The starting design was a 75-residue, three-helix minibinder against a winged helix-turn-helix transcriptional regulator from a Nitrososphaerota archaeon.

Target sequence: MGLGWGEDADLSKRGASRDLELARALIQEERLRMVRILQRGKKNISELAGETKLDRATVSYHLAVLEKNGIVASRYEMLREPRSKGKIGRYYEVNKGTLAKAFQALDRLREEIEPELSP

Starting binder sequence: SIRDEVLDAAREAGEALEELERSIDEVERHGGRRYRRRARRAERRFRRSLSRLEREARKAGIDLDDAMGLWRSRQ

A model of the two together, with the target as the first chain:
Amino acid sequence: MGLGWGEDADLSKRGASRDLELARALIQEERLRMVRILQRGKKNISELAGETKLDRATVSYHLAVLEKNGIVASRYEMLREPRSKGKIGRYYEVNKGTLAKAFQALDRLREEIEPELSP
Amino acid sequence: SIRDEVLDAAREAGEALEELERSIDEVERHGGRRYRRRARRAERRFRRSLSRLEREARKAGIDLDDAMGLWRSRQ
Repeated sequence: MGLGWGEDADLSKRGASRDLELARALIQEERLRMVRILQRGKKNISELAGETKLDRATVSYHLAVLEKNGIVASRYEMLREPRSKGKIGRYYEVNKGTLAKAFQALDRLREEIEPELSP
Repeated sequence: SIRDEVLDAAREAGEALEELERSIDEVERHGGRRYRRRARRAERRFRRSLSRLEREARKAGIDLDDAMGLWRSRQ
């Protein structure tokens, strides 16, 4: 029986593998929490560790997975607080375009499994 | 063996992550272009090691998060 899944060029191993990689990067409990926090504003590792109640190494790892997949980006910024004058922090923020692509990848994966329920 | 490759890749990635964290702390503490260059090198090393770990974990049928956990559990 021909399965529509395997005959579509859009379901090539490279395309499907990328969708799965992006979905795996996003759909993990701690990473979802971090993305939700970062949607409200950029944060450094210490702030994320405090808000998630995770140690810094765990936060660092998850941010690296998100950044490797482009879901977040980081940069060094000079702190503007008077007590922090001259100090630099590394801040992370959501890449809204890539986050949207991650959800689109999830939609494509859902369509592969439940084509009758796709909008 | 496939298991040995995953463990070695996890060790490499974990050590690179620790170096990256130290380099970021140095940039935040001292500033300056030299420290930022060191941090960028550490970041590239870590990204390569993470990509390797992901590849070895896939060969072994192990999720990347679980594979990274193998190194952390040995600390």

The binder's Leu17, Phe46 and Met68 rested against the target helix bearing Ser60, Tyr61 and Ala64. Its Ile24, Val27 and Glu28 reached the target's strands at Tyr76 and Ile88 through Arg90, and salt bridges linked each binder helix to the target. All structures and outcomes described here were computed rather than measured. Each mutant was made from, and compared with, the baseline, meaning the best design up to that point.

## Mutant 1

Mutating glutamate 28 to glycine, glycine 31 to leucine and arginine 58 to leucine sharply lowered predicted affinity. Glu28 had touched target Ile88 and Gly89 and hydrogen-bonded to the Arg90 backbone. Glycine may have forfeited these contacts and loosened the helix, but the mutant could not be placed reliably.

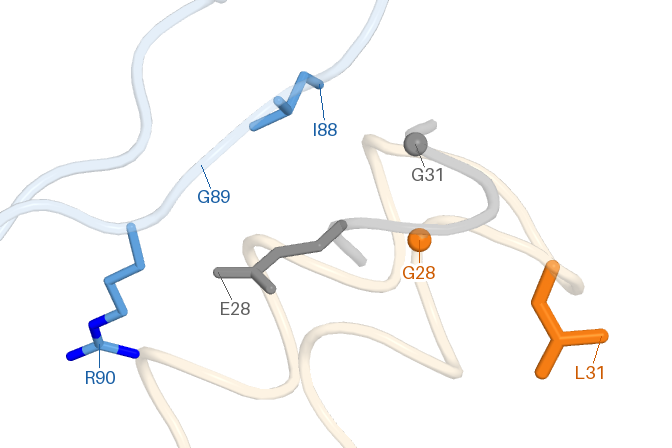
Glutamate 28 to glycine and glycine 31 to leucine, overlaid on the earlier pose, with old side chains gray, new ones orange, and target Ile88, Gly89 and Arg90 blue. The close-ups each come from a single predicted structure, whose polar contacts are dashed; the text goes by what most predictions agree on, which may be fewer bonds.

## Mutant 2

Changing isoleucine 24, glutamate 43 and leucine 50 to lysine was predicted to weaken binding greatly. No dependable complex emerged. Ile24 had leaned on target Arg90 and Glu43 had formed a salt bridge with it, so lysines there plausibly repelled it.

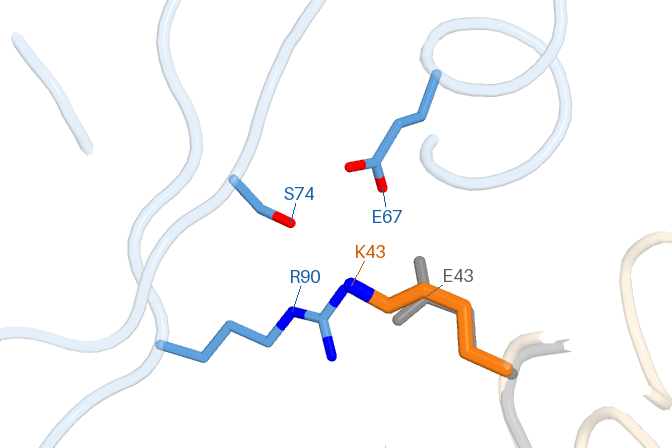
Glutamate 43 to lysine, overlaid on the earlier pose beside target Glu67, Ser74 and Arg90.

## Mutant 3

With leucine 17 to tyrosine, glutamate 28 to tryptophan and arginine 36 to phenylalanine, predicted affinity fell steeply. Bulky rings may have fitted poorly where Leu17 had met target Ser60 and Tyr61, or where Glu28 had met the strand, although the binder's position was too uncertain to tell.

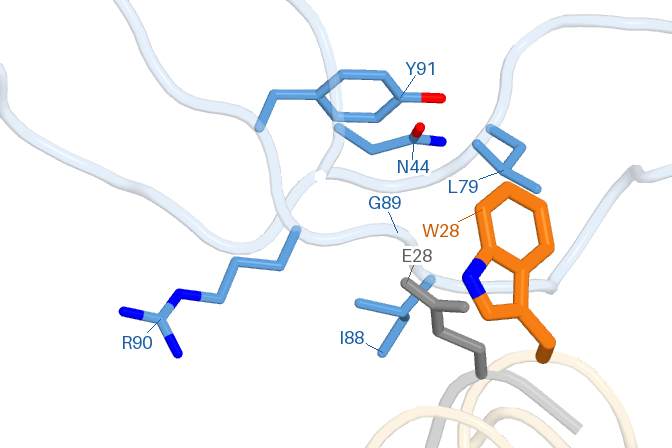
Glutamate 28 to tryptophan, with target residues including Ile88, Gly89 and Arg90.

## Mutant 4

Leucine 20 to phenylalanine was predicted to strengthen binding. The binder's Leu20 had made no consistent contact, whereas Phe20 lay against target Arg90, probably because a broad aromatic face suits arginine's flat, charged group. Ile24 also gained contact with target Tyr76, while Glu28 lost its backbone hydrogen bond. This mutant became the baseline.

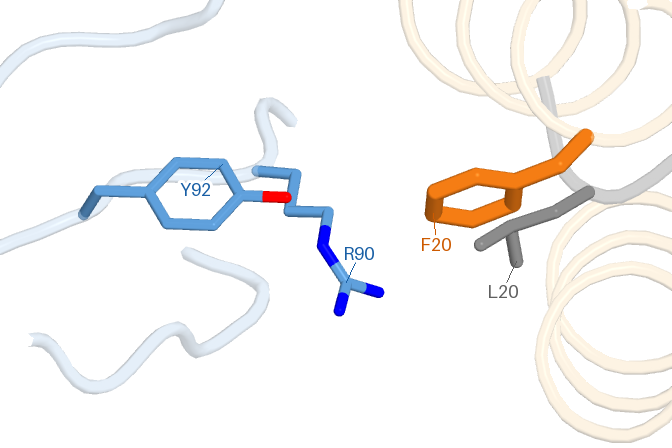
Leucine 20 to phenylalanine, beside target Arg90 and Tyr92.

## Mutant 5

Isoleucine 24 to leucine, glutamate 43 to arginine and arginine 58 to glutamate gave a far inferior design by the score. The charge reversals removed salt bridges to target Arg90 and Glu21. The binder shifted, taking Phe20 away from target Arg90 and Val27 away from target Tyr76.

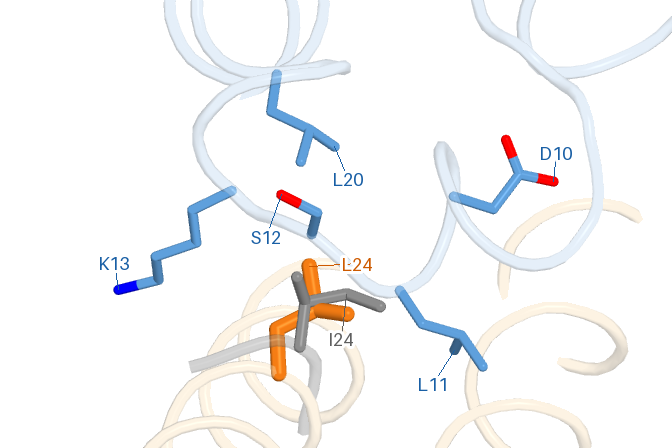
Isoleucine 24 to leucine, with the old binder overlaid on the new pose near target Asp10 through Lys13 and Leu20.

## Mutant 6

After mutation of leucine 50 to phenylalanine, glutamate 54 to aspartate and aspartate 65 to glutamate, predicted affinity was much lower. Leu50 and Asp65 had engaged target Tyr61, while Glu54 and Asp65 had paired with target Lys68 and Arg31, respectively. Charges were conserved, suggesting that size or reach mattered, but no trustworthy structure was obtained.

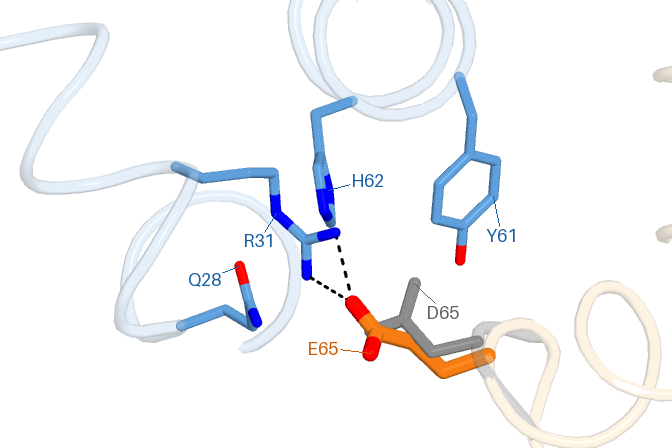
Aspartate 65 to glutamate, with target Gln28, Arg31, Tyr61 and His62.

## Mutant 7

Combining arginine 58 to lysine, leucine 64 to tyrosine and glutamine 75 to glutamate caused a large fall in predicted affinity. Tyr64 settled against target Arg24 and Val65, but Lys58 did not keep the salt bridge to target Glu21, and Ile24 left target Arg90. These losses may have outweighed the new packing.

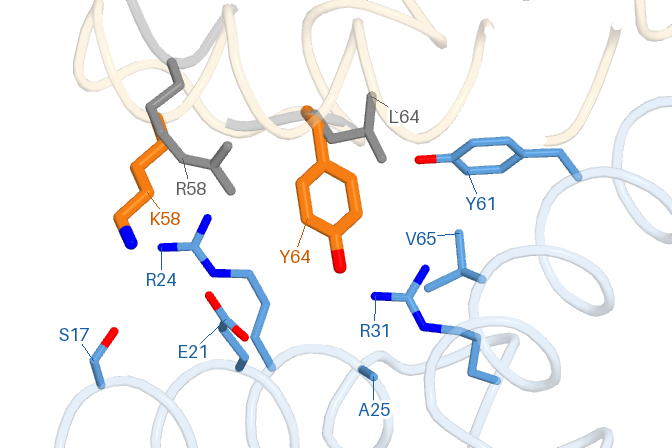
Leucine 64 to tyrosine and arginine 58 to lysine, with target residues including Glu21, Arg24 and Val65.

## Mutant 8

Leucine 17 to asparagine, phenylalanine 20 to glutamate and aspartate 63 to tyrosine were together predicted to weaken binding. Asn17 replaced packing with hydrogen bonds to target Ser60 and the Ala57 backbone, and Glu20 formed a salt bridge with target Arg90. Tyr63 touched target Arg24 but gave up the salt bridge there. The new polar bonds perhaps failed to repay the loss of nonpolar contact.

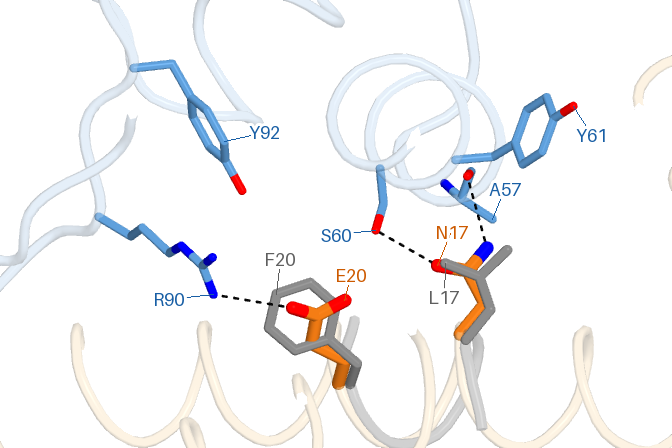
Leucine 17 to asparagine and phenylalanine 20 to glutamate, with target Ala57, Ser60, Tyr61, Arg90 and Tyr92.

## Mutant 9

Arginine 47 to leucine left predicted affinity essentially unchanged and was not retained. Arg47 had paired with target Glu67 but also lay near the positive target Arg90, whereas leucine only grazed target Ala64. Lost attraction and relieved repulsion may have cancelled out.

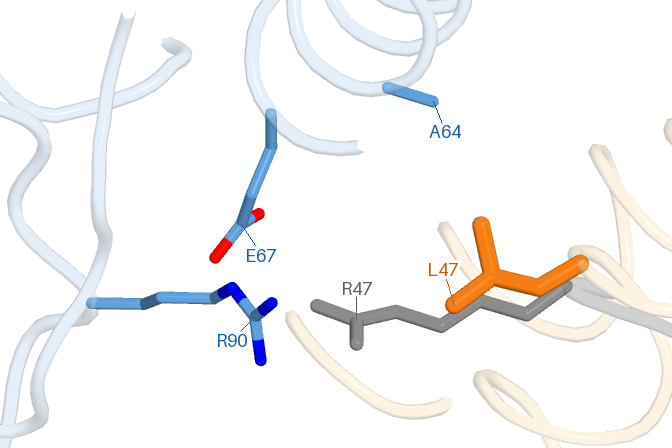
Arginine 47 to leucine, with target Ala64, Glu67 and Arg90.

## Mutant 10

Mutating glutamate 43 to asparagine lowered predicted affinity. The shorter, neutral side chain scarcely reached target Arg90. Glutamate's salt bridge to that arginine apparently outweighed its unfavorable proximity to target Glu67.

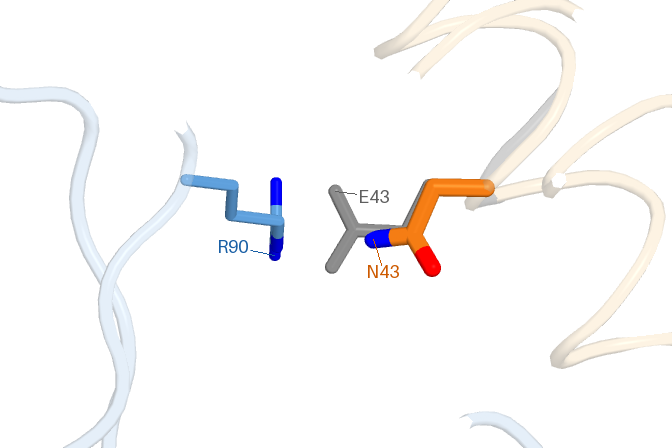
Glutamate 43 to asparagine, beside target Arg90.

## Mutant 11

The mutant carrying phenylalanine 20 to leucine, glutamate 54 to alanine and arginine 74 to alanine was far inferior by the score. Its placement was unreliable. It lacked both the ring against target Arg90 and the acid paired with target Lys68, which seemed likelier causes than the loss of the binder's Arg74, a residue without a persistent target contact.

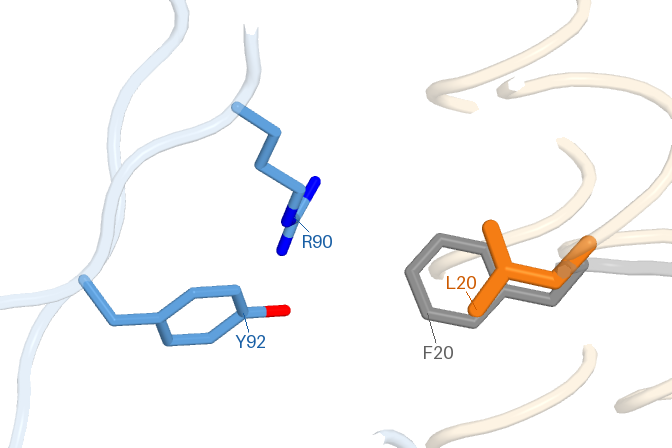
Phenylalanine 20 to leucine, overlaid on the earlier pose beside target Arg90 and Tyr92.

## Mutant 12

With glutamate 43 to methionine, predicted affinity fell sharply, and no convincing binding arrangement was found. Methionine is long and flexible but uncharged, so the result again suggested that target Arg90 needed an acidic partner.

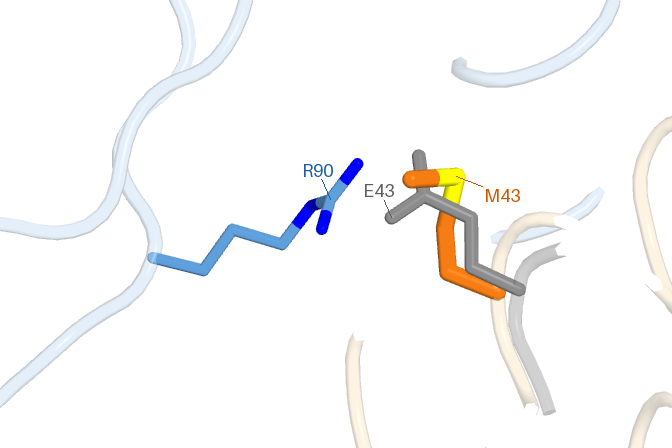
Glutamate 43 to methionine, overlaid on the earlier pose beside target Arg90.

## Mutant 13

Glutamate 43 to glutamine was predicted to weaken binding greatly. Gln43 kept nearly the same shape and hydrogen-bonded to target Arg90, pointing to charge as the missing property. The contacts did not explain why the fall was larger than with asparagine.

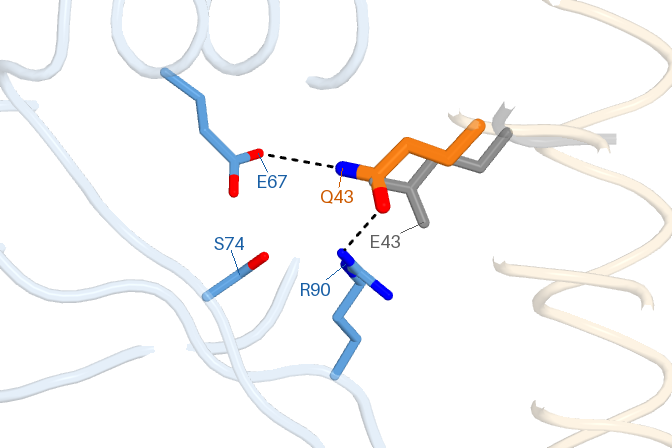
Glutamate 43 to glutamine, with target Glu67, Ser74 and Arg90.

## Mutant 14

Glutamine 75 to serine was comparable to the baseline by the score and was not kept. Neither side chain made lasting contact with the target from this terminal position.

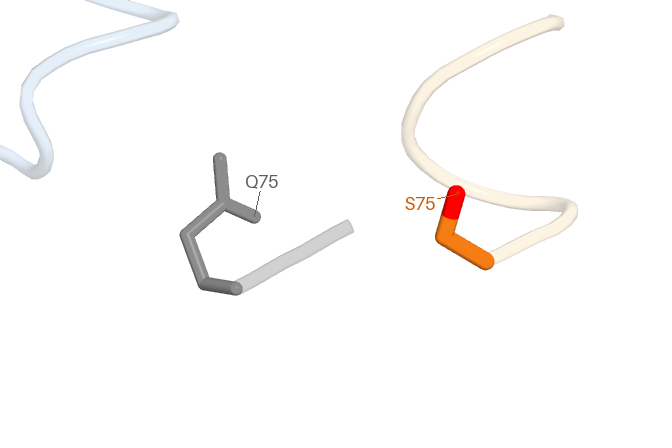
Glutamine 75 to serine, with the old binder overlaid on the new pose and no target residue near enough to draw.

## Mutant 15

With isoleucine 24 to asparagine, arginine 40 to glutamate and glutamate 43 to asparagine, predicted affinity rose. Arg40 had lacked a stable target contact, but Glu40 took over the salt bridge to target Arg90, against which Asn43 now rested. Asn24 exchanged packing on target Tyr76 and Arg90 for a hydrogen bond to that tyrosine.

Asn43 alone had been unfavorable, so its effect depended on the accompanying mutations. Moving the acid one helical turn plausibly satisfied target Arg90 while easing repulsion from target Glu67, although the contributions of Glu40 and Asn24 were not separated. All three mutations entered the baseline.

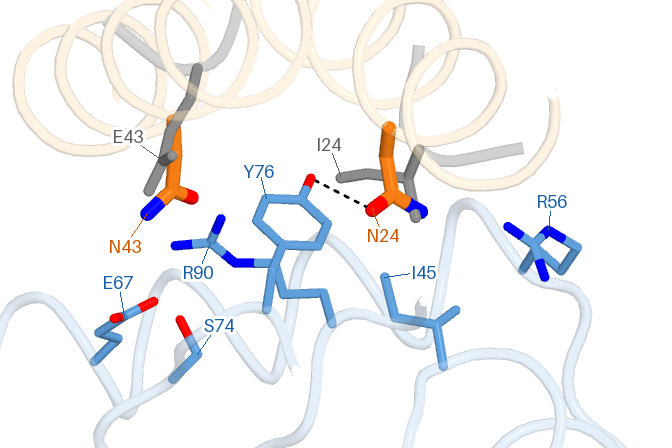
Isoleucine 24 to asparagine and glutamate 43 to asparagine, with target residues including Glu67, Tyr76 and Arg90.

## Mutant 16

Glutamate 54 to lysine, leucine 64 to lysine and arginine 72 to histidine gave much lower predicted affinity. Position 54 switched its salt bridge from target Lys68 to target Glu21, Lys64 lost the packing against target Val65, and His72 lost the hydrogen bond to target Thr58. The new ion pair apparently could not compensate.

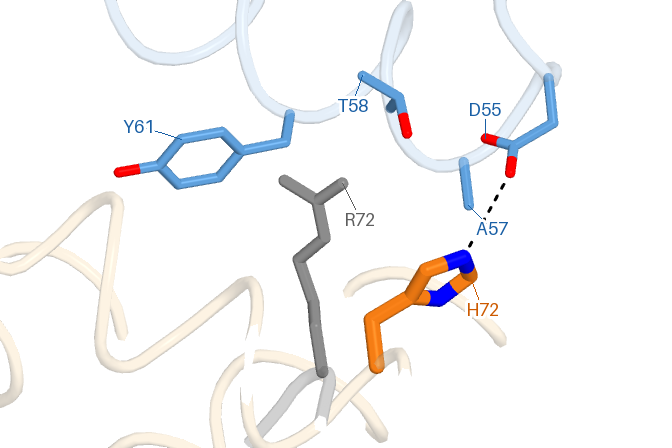
Arginine 72 to histidine, with target Asp55, Ala57, Thr58 and Tyr61.

## Final design

Mutant 15 was the best overall, with far higher predicted affinity than the start. It carried leucine 20 to phenylalanine, isoleucine 24 to asparagine, arginine 40 to glutamate and glutamate 43 to asparagine.

Final binder sequence: SIRDEVLDAAREAGEALEEFERSNDEVERHGGRRYRRRAERANRRFRRSLSRLEREARKAGIDLDDAMGLWRSRQ

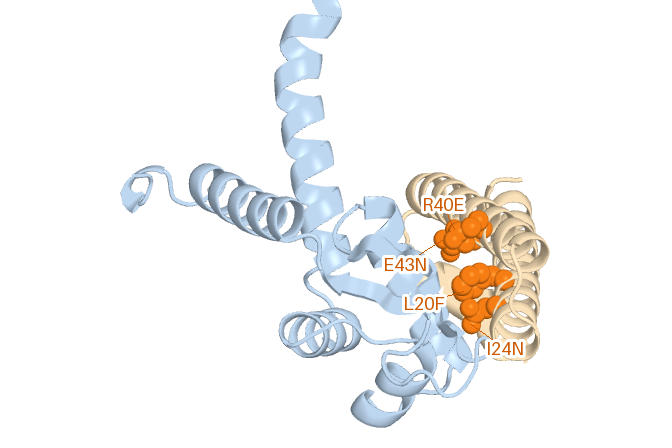
The whole final complex, with the target pale blue, the binder pale orange and side chains differing from the start as orange spheres.

The predictions most clearly favored giving target Arg90 both an aromatic neighbor, Phe20, and an acidic partner on the binder's second helix. The best arrangement placed that acid at position 40, with a neutral Asn43 beside it and Asn24 hydrogen-bonding to target Tyr76.

Elsewhere, the favored design used nonpolar Phe46, Leu50, Leu64 and Met68 to cover the target patch of Tyr61, Ala64 and Val65. Acidic Asp25, Glu54 and Asp65 paired with target Arg56, Lys68 and Arg31, respectively, and Arg72 hydrogen-bonded to target Thr58. These preferences were less certain, since none of these positions was mutated alone. Binder positions 47 and 75 each tolerated a substitution.

The predictions disfavored removing the second helix's acid near target Arg90 without replacing it. They also disfavored combinations that put positive charge beside that arginine, replaced Glu28 or Glu54, or made binder positions 17, 20, 50 or 64 more polar.